Scientist: What is the target, and where is the site?

Colleague: It is a STAS domain protein from Amycolatopsis, possibly just one domain of it. The site is a largely helical surface with adjoining loops. All structures and binding effects we discuss are computed predictions, not measurements.

Scientist: The target sequence is MTTIVFDTLTCTWTTPEEQTALLRLDGDLDHSCSAEFAELIATRLAATPGLRTLRLDCGALGRCDTSGLSALLMTRRHTEAAGVVLRLDNRGAALERLLGVTGTRYYLTGEAAADRERRDT

The starting antibody Fv is VH: QVQLVQSGAEVKKPGSSVKVSCKASGYDFDLDAIHWVRQAPGQGLEWMGVILVGDGLTDYNQRFKGRVTITADESTSTAYMELSSLRSEDTAVYYCARADYDPLFFEYWGQGTLVTVSS VL: DIVMTQTPLSLSVTPGQPASISCRSSRSVDQRYGFQILHWYLQKPGQSPQLLIYKISNRAIGVPDRFSGSGSGTDFTLKISRVEAEDVGVYYCSQRYLLKSTFGQGTKLEIK

In silico complex, binder last:
Amino acid sequence: MTTIVFDTLTCTWTTPEEQTALLRLDGDLDHSCSAEFAELIATRLAATPGLRTLRLDCGALGRCDTSGLSALLMTRRHTEAAGVVLRLDNRGAALERLLGVTGTRYYLTGEAAADRERRDT
Amino acid sequence: QVQLVQSGAEVKKPGSSVKVSCKASGYDFDLDAIHWVRQAPGQGLEWMGVILVGDGLTDYNQRFKGRVTITADESTSTAYMELSSLRSEDTAVYYCARADYDPLFFEYWGQGTLVTVSS
Amino acid sequence: DIVMTQTPLSLSVTPGQPASISCRSSRSVDQRYGFQILHWYLQKPGQSPQLLIYKISNRAIGVPDRFSGSGSGTDFTLKISRVEAEDVGVYYCSQRYLLKSTFGQGTKLEIK
């Protein structure tokens, strides 16, 4: 278990299974920490050869703005380069809306676009 | 049917502020993103910013450097764009637009609001 | 920041003749993942802009098949196979990246 503290975000790295890492996100992923967050991911992936899956636990994630989203996109690029599957677990409603309106859901999660609720329902 | 209806034309002095409204109807406003785009006379379209209604997340064109503030009031299904420290070059038609999530294009536009900044 | 550059900025076309408008992006467009998308809009005189072509080459509902879009990488083209009087207006290419949109300068189409 390794805990990394940024300005607005606390991350906890664990290995619950062989070849699987879990990074719990607690707090806000925004411009104050997004670059350091992306570098943390790159560093941990390099230090963990043989990793197959990286799970980001978003259950305690607060605010994620467009800087935070850019860090998630960079995370996806890092995991792809390392041959690691990225998962975003326990996504809250605000993050789901951000992924929907930006069109990033498929790239970050592998899931098809969610139902759009832009019309009368 | 989806409609975006904007407030009427305004005449402002340099240094003042303007707040343009955009009332939405015909869809679930709470699950939407409202964009603002302006067009100076004889010029092209310029994206100003966006609000994700519901959570209040905003993003702005850095050209405006904090002069633009976009808000929304879910109870009236109305988005607002406020531009402060007005200059003569801010004379333009201001549009609100609703983005379709897939394929992320502006499907519905307001009728536009002319803001004239003159001394 | 993304810059979209259109050429020409003005076009005068005899009815029935073809027209072609170019759009260059300062950054390569990759639409595979859905968050970076190129569109075309038309603004007819006195009207709000309207969607013409989405995702480089798909016509919006109600757009005649004389309009077509193509391109890849940084270079994109809108073509009108036979210009009609109702095609008068200003054509904009636009790139949507995440929440942000960037428009080209516009190309004014007039009938000769």

Numbering runs sequentially along each chain. How does the Fv sit?

Colleague: VH CDR-H2 meets target Asp65, Thr66, Arg97, Leu98 and Val101, while CDR-H3 reaches Val101, Thr102 and Arg116. VL covers Leu69, Leu73, Tyr107 and the stretch around Gly103. Each step is compared with the incumbent, the best design so far.

Scientist: VH E107D: keep or toss?

Colleague: Either; predicted binding is about the same. Neither acid holds a steady target contact from this CDR-H3 position. A salt bridge appears between VH Arg98 and target Asp120, without evident benefit. The starting design stays.

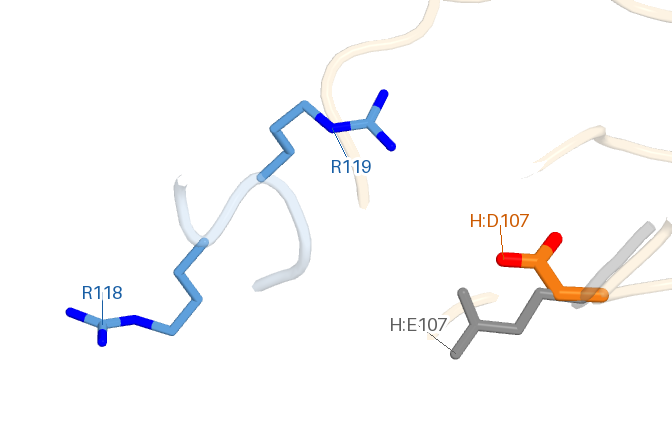
VH E107D near target Arg118 and Arg119, with the old side chain gray, the new one orange and target residues blue. These views use one predicted model apiece and draw its polar contacts as dashes; the text goes by what most predictions agree on, which may be fewer bonds.

Scientist: Estimate what VH G54A does to binding.

Colleague: It likely improves it. In CDR-H2, glycine only grazes target Arg97, whereas alanine packs against it. The added methyl probably supports the arginine, which forms a salt bridge with VH Asp55. This becomes the incumbent.

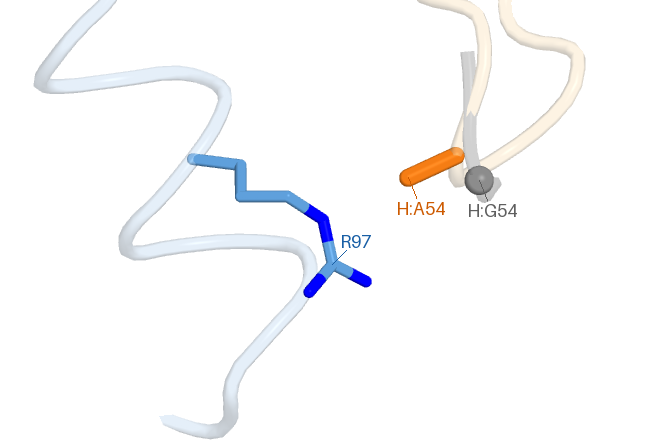
VH G54A beside target Arg97.

Scientist: How does VH L52R+D59N fare?

Colleague: Far worse, by prediction, and the pose is different. Leu52 rests on target Leu98 and Val101, but arginine ends up on Met74. Asp59 hydrogen-bonds to target Thr66, while asparagine finds no steady partner. A charge may be unwelcome on that nonpolar patch, though either replacement could be responsible. Both are dropped.

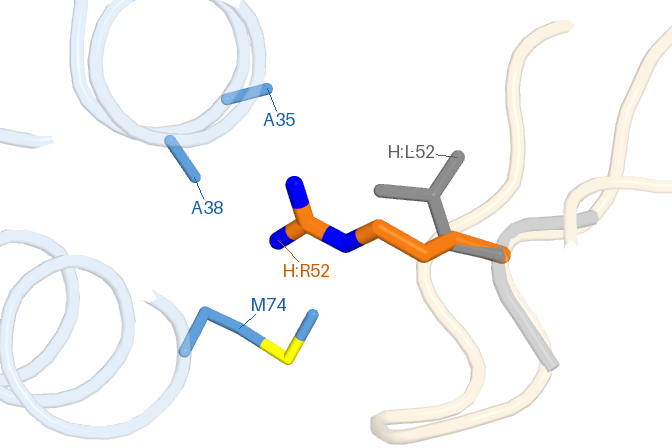
VH L52R with target Ala35, Ala38 and Met74, the old binder laid onto the new pose.

Scientist: Suppose VL R96K goes in. What happens?

Colleague: Predicted binding stays put. This CDR-L3 arginine only brushes target Val101, and lysine brushes Val101 and Thr102. The pose shifts, with VL Leu99 gaining target Leu98 and VH Asp59 losing its packing on Thr66. Arginine stays.

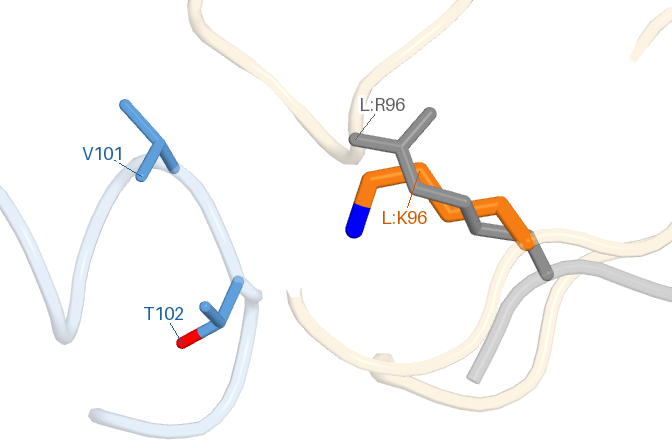
VL R96K near target Val101 and Thr102.

Scientist: Is VH A33V harmful or helpful?

Colleague: Helpful, according to the prediction. Alanine in CDR-H1 makes no steady contact, but valine reaches target Val101. Its branched side chain plausibly fills out the hydrophobic packing there. Val33 joins the incumbent.

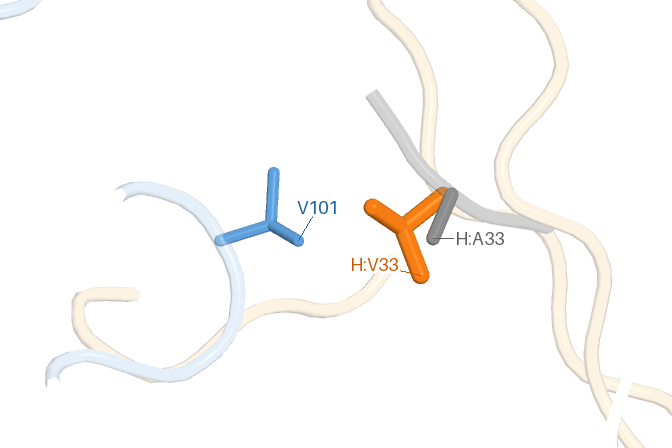
VH A33V beside target Val101.

Scientist: Is it true that VH A99Q + VL G34E leaves binding unaffected?

Colleague: No, binding is predicted to rise. In CDR-H3, Ala99 has no steady contact, whereas glutamine hydrogen-bonds to the backbone of target Val101. In CDR-L1, Gly34 skims target Thr102 and Gly103, while glutamate packs on Gly103. VL Tyr33 loses target Tyr106. This step cannot divide the credit, and both replacements are carried forward.

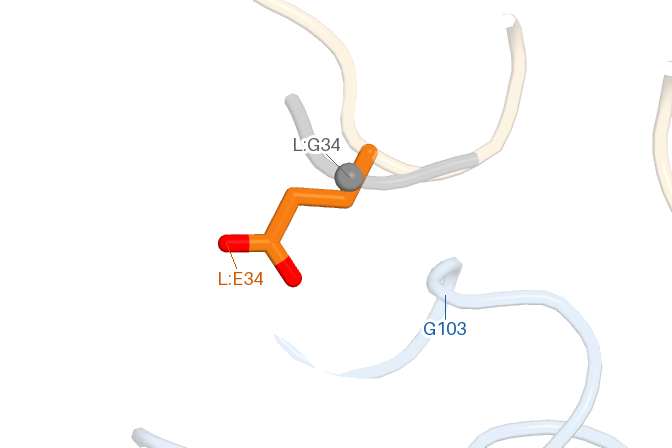
VL G34E beside target Gly103.

Scientist: VH D100T+L104I: keep or toss?

Colleague: Either, as computed binding hardly moves. Threonine gives up Asp100's salt bridge with target Arg116 and only grazes Arg119. Isoleucine packs on target Thr102 where leucine packs on Val101. The bridge may be dispensable, or the effects may cancel. The incumbent stands.

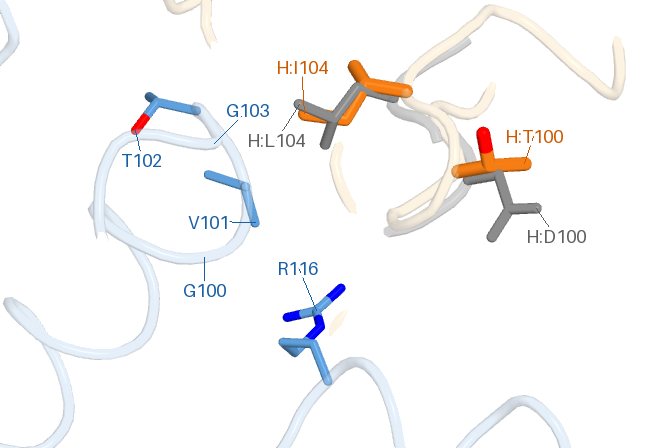
VH L104I and D100T with target Gly100, Val101, Thr102, Gly103 and Arg116.

Scientist: Your estimate for VH D102R?

Colleague: It likely maintains binding. Aspartate just brushes target Arg116, and arginine has no steady contact. This CDR-H3 position seems too peripheral for charge reversal to matter, and Asp102 stays.

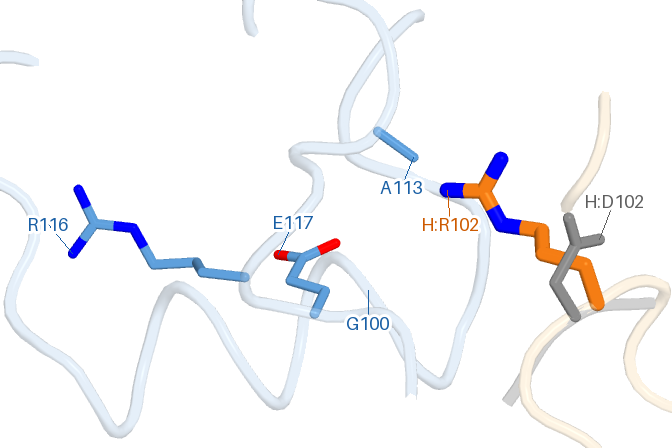
VH D102R near target Gly100, Ala113, Arg116 and Glu117.

Scientist: How does VL R96K fare on the present incumbent?

Colleague: About equally, in the prediction. Arginine now has no steady contact, and lysine grazes target Val101. VL Leu99 gains target Leu98, while packing is lost between VH Asp59 and Thr66 and between VL Glu34 and Gly103. Lysine is again left out.

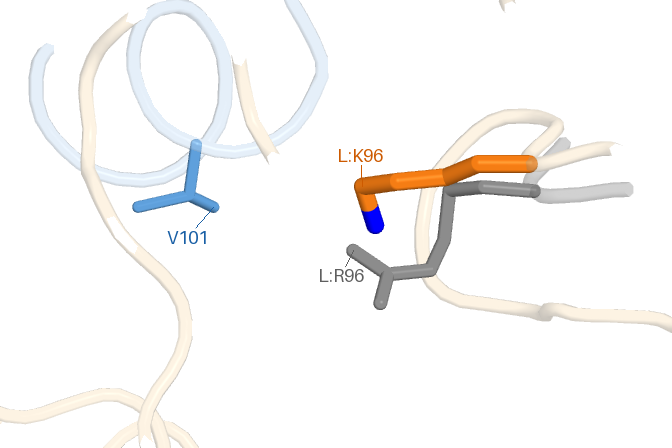
VL R96K near target Val101.

Scientist: What happens with VH L104W?

Colleague: Modelled binding holds level. Tryptophan retains leucine's packing on target Val101, adds Gly103, and hydrogen-bonds to the backbone of Gly100 and Val101. The contacts don't explain why this brings no gain. Leucine remains.

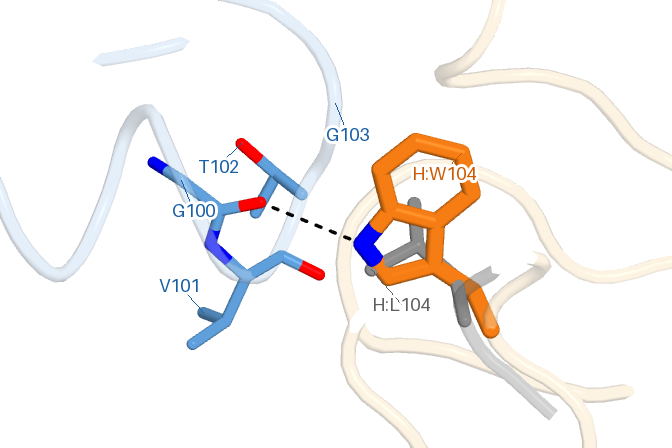
VH L104W with target Gly100, Val101, Thr102 and Gly103.

Scientist: Does VH L31E+L104Y harm or help?

Colleague: Neither; it is predicted to be roughly neutral. Leu31 in CDR-H1 skims target Arg97 and Arg119, and glutamate skims only Arg97, forming no salt bridge. Tyrosine keeps Val101, adds Gly103 and hydrogen-bonds to the Gly100 backbone. Position 104 seems to accept varied bulky side chains. Neither replacement is kept.

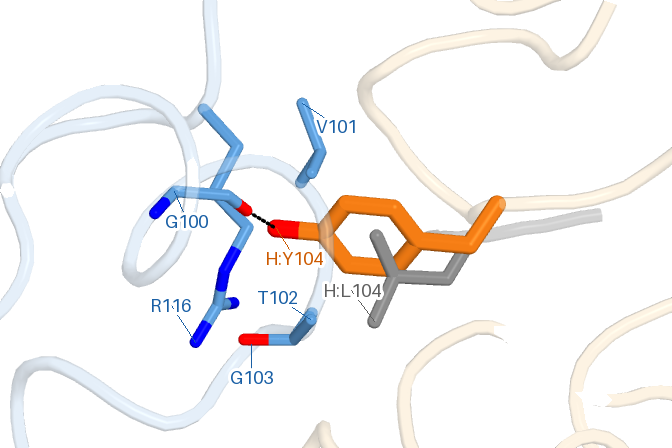
VH L104Y with target Gly100, Val101, Thr102, Gly103 and Arg116.

Scientist: Would VL L98F leave binding unaffected?

Colleague: No, predicted binding drops. Leucine in CDR-L3 sits against target Leu69, Leu73 and Thr102; phenylalanine keeps these and adds Thr104. VL Leu99 gains target Val101, but VH Tyr101 loses Arg116. The rigid ring may fit this hydrophobic spot less well despite touching more. Leu98 stays.

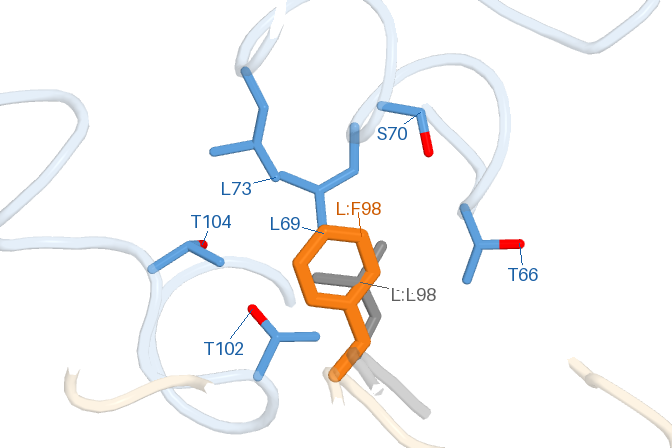
VL L98F with target Thr66, Leu69, Ser70, Leu73, Thr102 and Thr104.

Scientist: Keep or toss VL F35Y?

Colleague: Either; expected binding is much the same. Phenylalanine in CDR-L1 lies against target Leu73, Gly103, Thr104 and Tyr107. Tyrosine holds the latter two, loses Leu73 and meets Gly103 through a backbone-to-backbone hydrogen bond. VL Tyr33 regains target Tyr106. Either ring appears to serve, and phenylalanine stays.

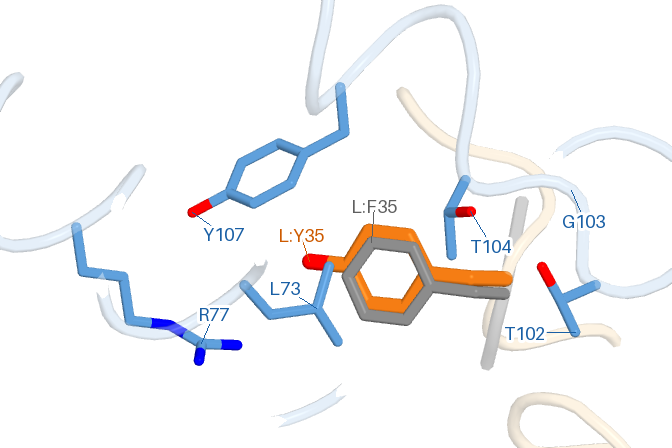
VL F35Y with target Leu73, Arg77, Thr102, Gly103, Thr104 and Tyr107.

Scientist: Estimate the effect of VL E34G+F35Y.

Colleague: It likely maintains binding. Tyrosine here keeps all of phenylalanine's partners. Glycine reduces glutamate's packing on target Gly103 to a light touch there and at Thr102, and VH Asp59 loses its packing on Thr66. Since F35Y alone is neutral, Glu34 looks dispensable, suggesting that VH Gln99 supplies the earlier paired gain. The incumbent is unchanged.

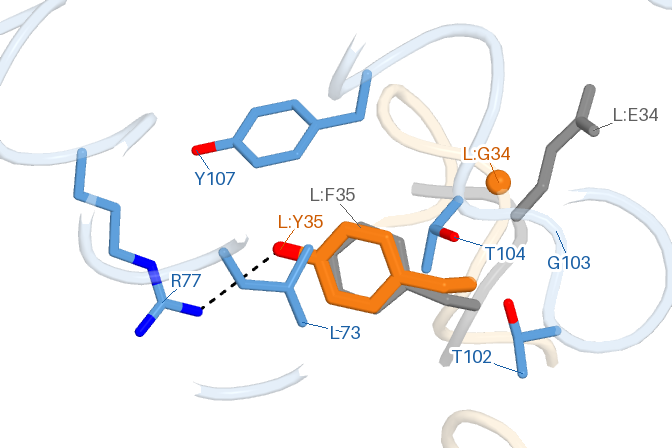
VL F35Y and E34G with target Leu73, Arg77, Thr102, Gly103, Thr104 and Tyr107.

Scientist: How does VH Y101T + VL F35Y compare?

Colleague: It is predicted to fare about equally. Threonine loses Tyr101's packing on target Val101 and Arg116, merely brushing the arginine. VL Tyr35 repeats the contacts it makes as a lone replacement, and VL Tyr33 again gains target Tyr106. The CDR-H3 ring apparently contributes little, but the incumbent stands.

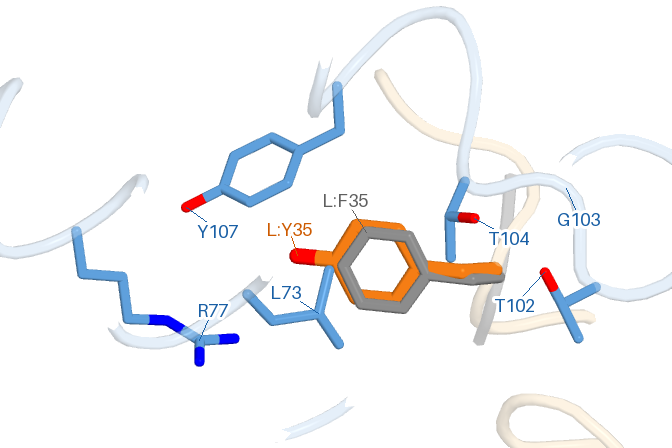
VL F35Y near target Leu73, Arg77, Thr102, Gly103, Thr104 and Tyr107.

Scientist: Suppose we introduce VL F35N+L99F.

Colleague: Predicted binding decreases. Asparagine retains target Thr104 but loses Leu73, Gly103 and Tyr107. Phenylalanine at 99 keeps leucine's Thr66 and Thr102, adding target Leu98 and Val101. The pose shifts, and VH Asp55 comes off target Ala94. Losing the ring at 35 is a plausible cause, but so is crowding at 99. Both are dropped.

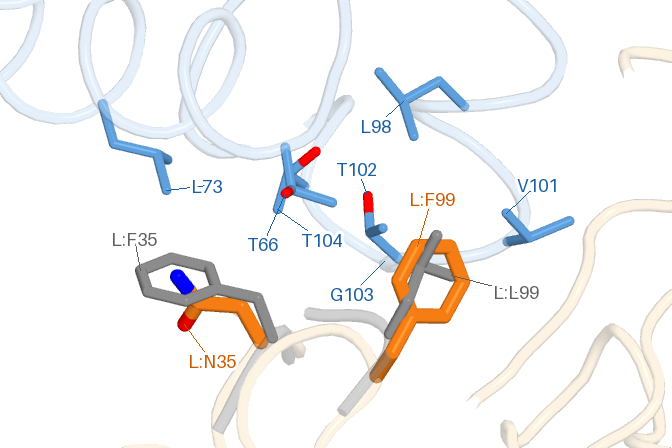
VL L99F and F35N with target Thr66, Leu73, Leu98, Val101, Thr102, Gly103 and Thr104.

Scientist: Is VH D102Y harmful or helpful?

Colleague: Neither, by prediction. A light touch on target Arg116 gives way to one on Arg118, again suggesting a peripheral position. Aspartate stays.

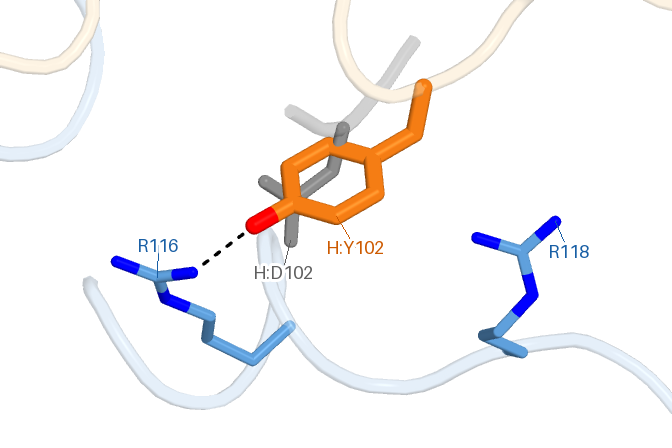
VH D102Y near target Arg116 and Arg118.

Scientist: Which design is best overall?

Colleague: The one with VH A33V+G54A+A99Q and VL G34E. It is predicted to bind far better than the start, with a confidently modelled interface.

Its sequence is VH: QVQLVQSGAEVKKPGSSVKVSCKASGYDFDLDVIHWVRQAPGQGLEWMGVILVADGLTDYNQRFKGRVTITADESTSTAYMELSSLRSEDTAVYYCARQDYDPLFFEYWGQGTLVTVSS VL: DIVMTQTPLSLSVTPGQPASISCRSSRSVDQRYEFQILHWYLQKPGQSPQLLIYKISNRAIGVPDRFSGSGSGTDFTLKISRVEAEDVGVYYCSQRYLLKSTFGQGTKLEIK

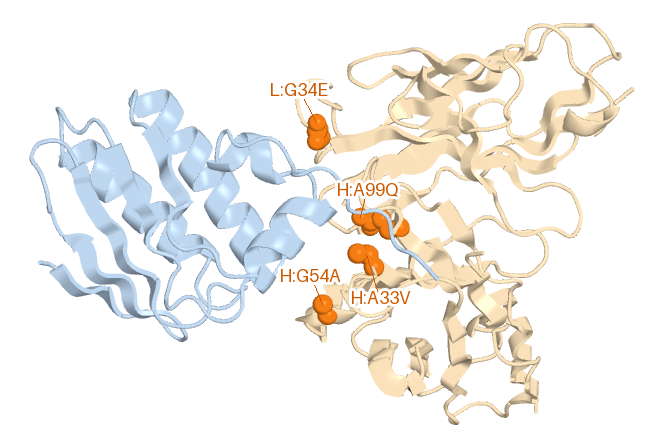
The whole final complex, target pale blue and binder pale orange, with side chains that differ from the start as orange spheres.

Scientist: So what does this target want from a binder?

Colleague: The predictions favor close, modest-sized packing around target Arg97, Leu98 and Val101. That means valine at VH 33, alanine at VH 54 beside the Asp55 salt bridge, and probably glutamine at VH 99 to hydrogen-bond with the Val101 backbone. They also favor retaining hydrophobic VH Leu52, and VH Asp59 for its hydrogen bond to target Thr66.

In VL, they favor leucine at 98 against target Leu69 and Leu73, leucine at 99 against Thr66 and Thr102, and an aromatic ring at 35 over Thr104 and Tyr107. VH 100 to 102, facing target Arg116, look tolerant, as does VH 104.

The replacements to avoid are VL L98F and the pairs VH L52R+D59N and VL F35N+L99F, whose members are not tested separately. Extra bulk or extra contacts alone do not reliably improve predicted binding.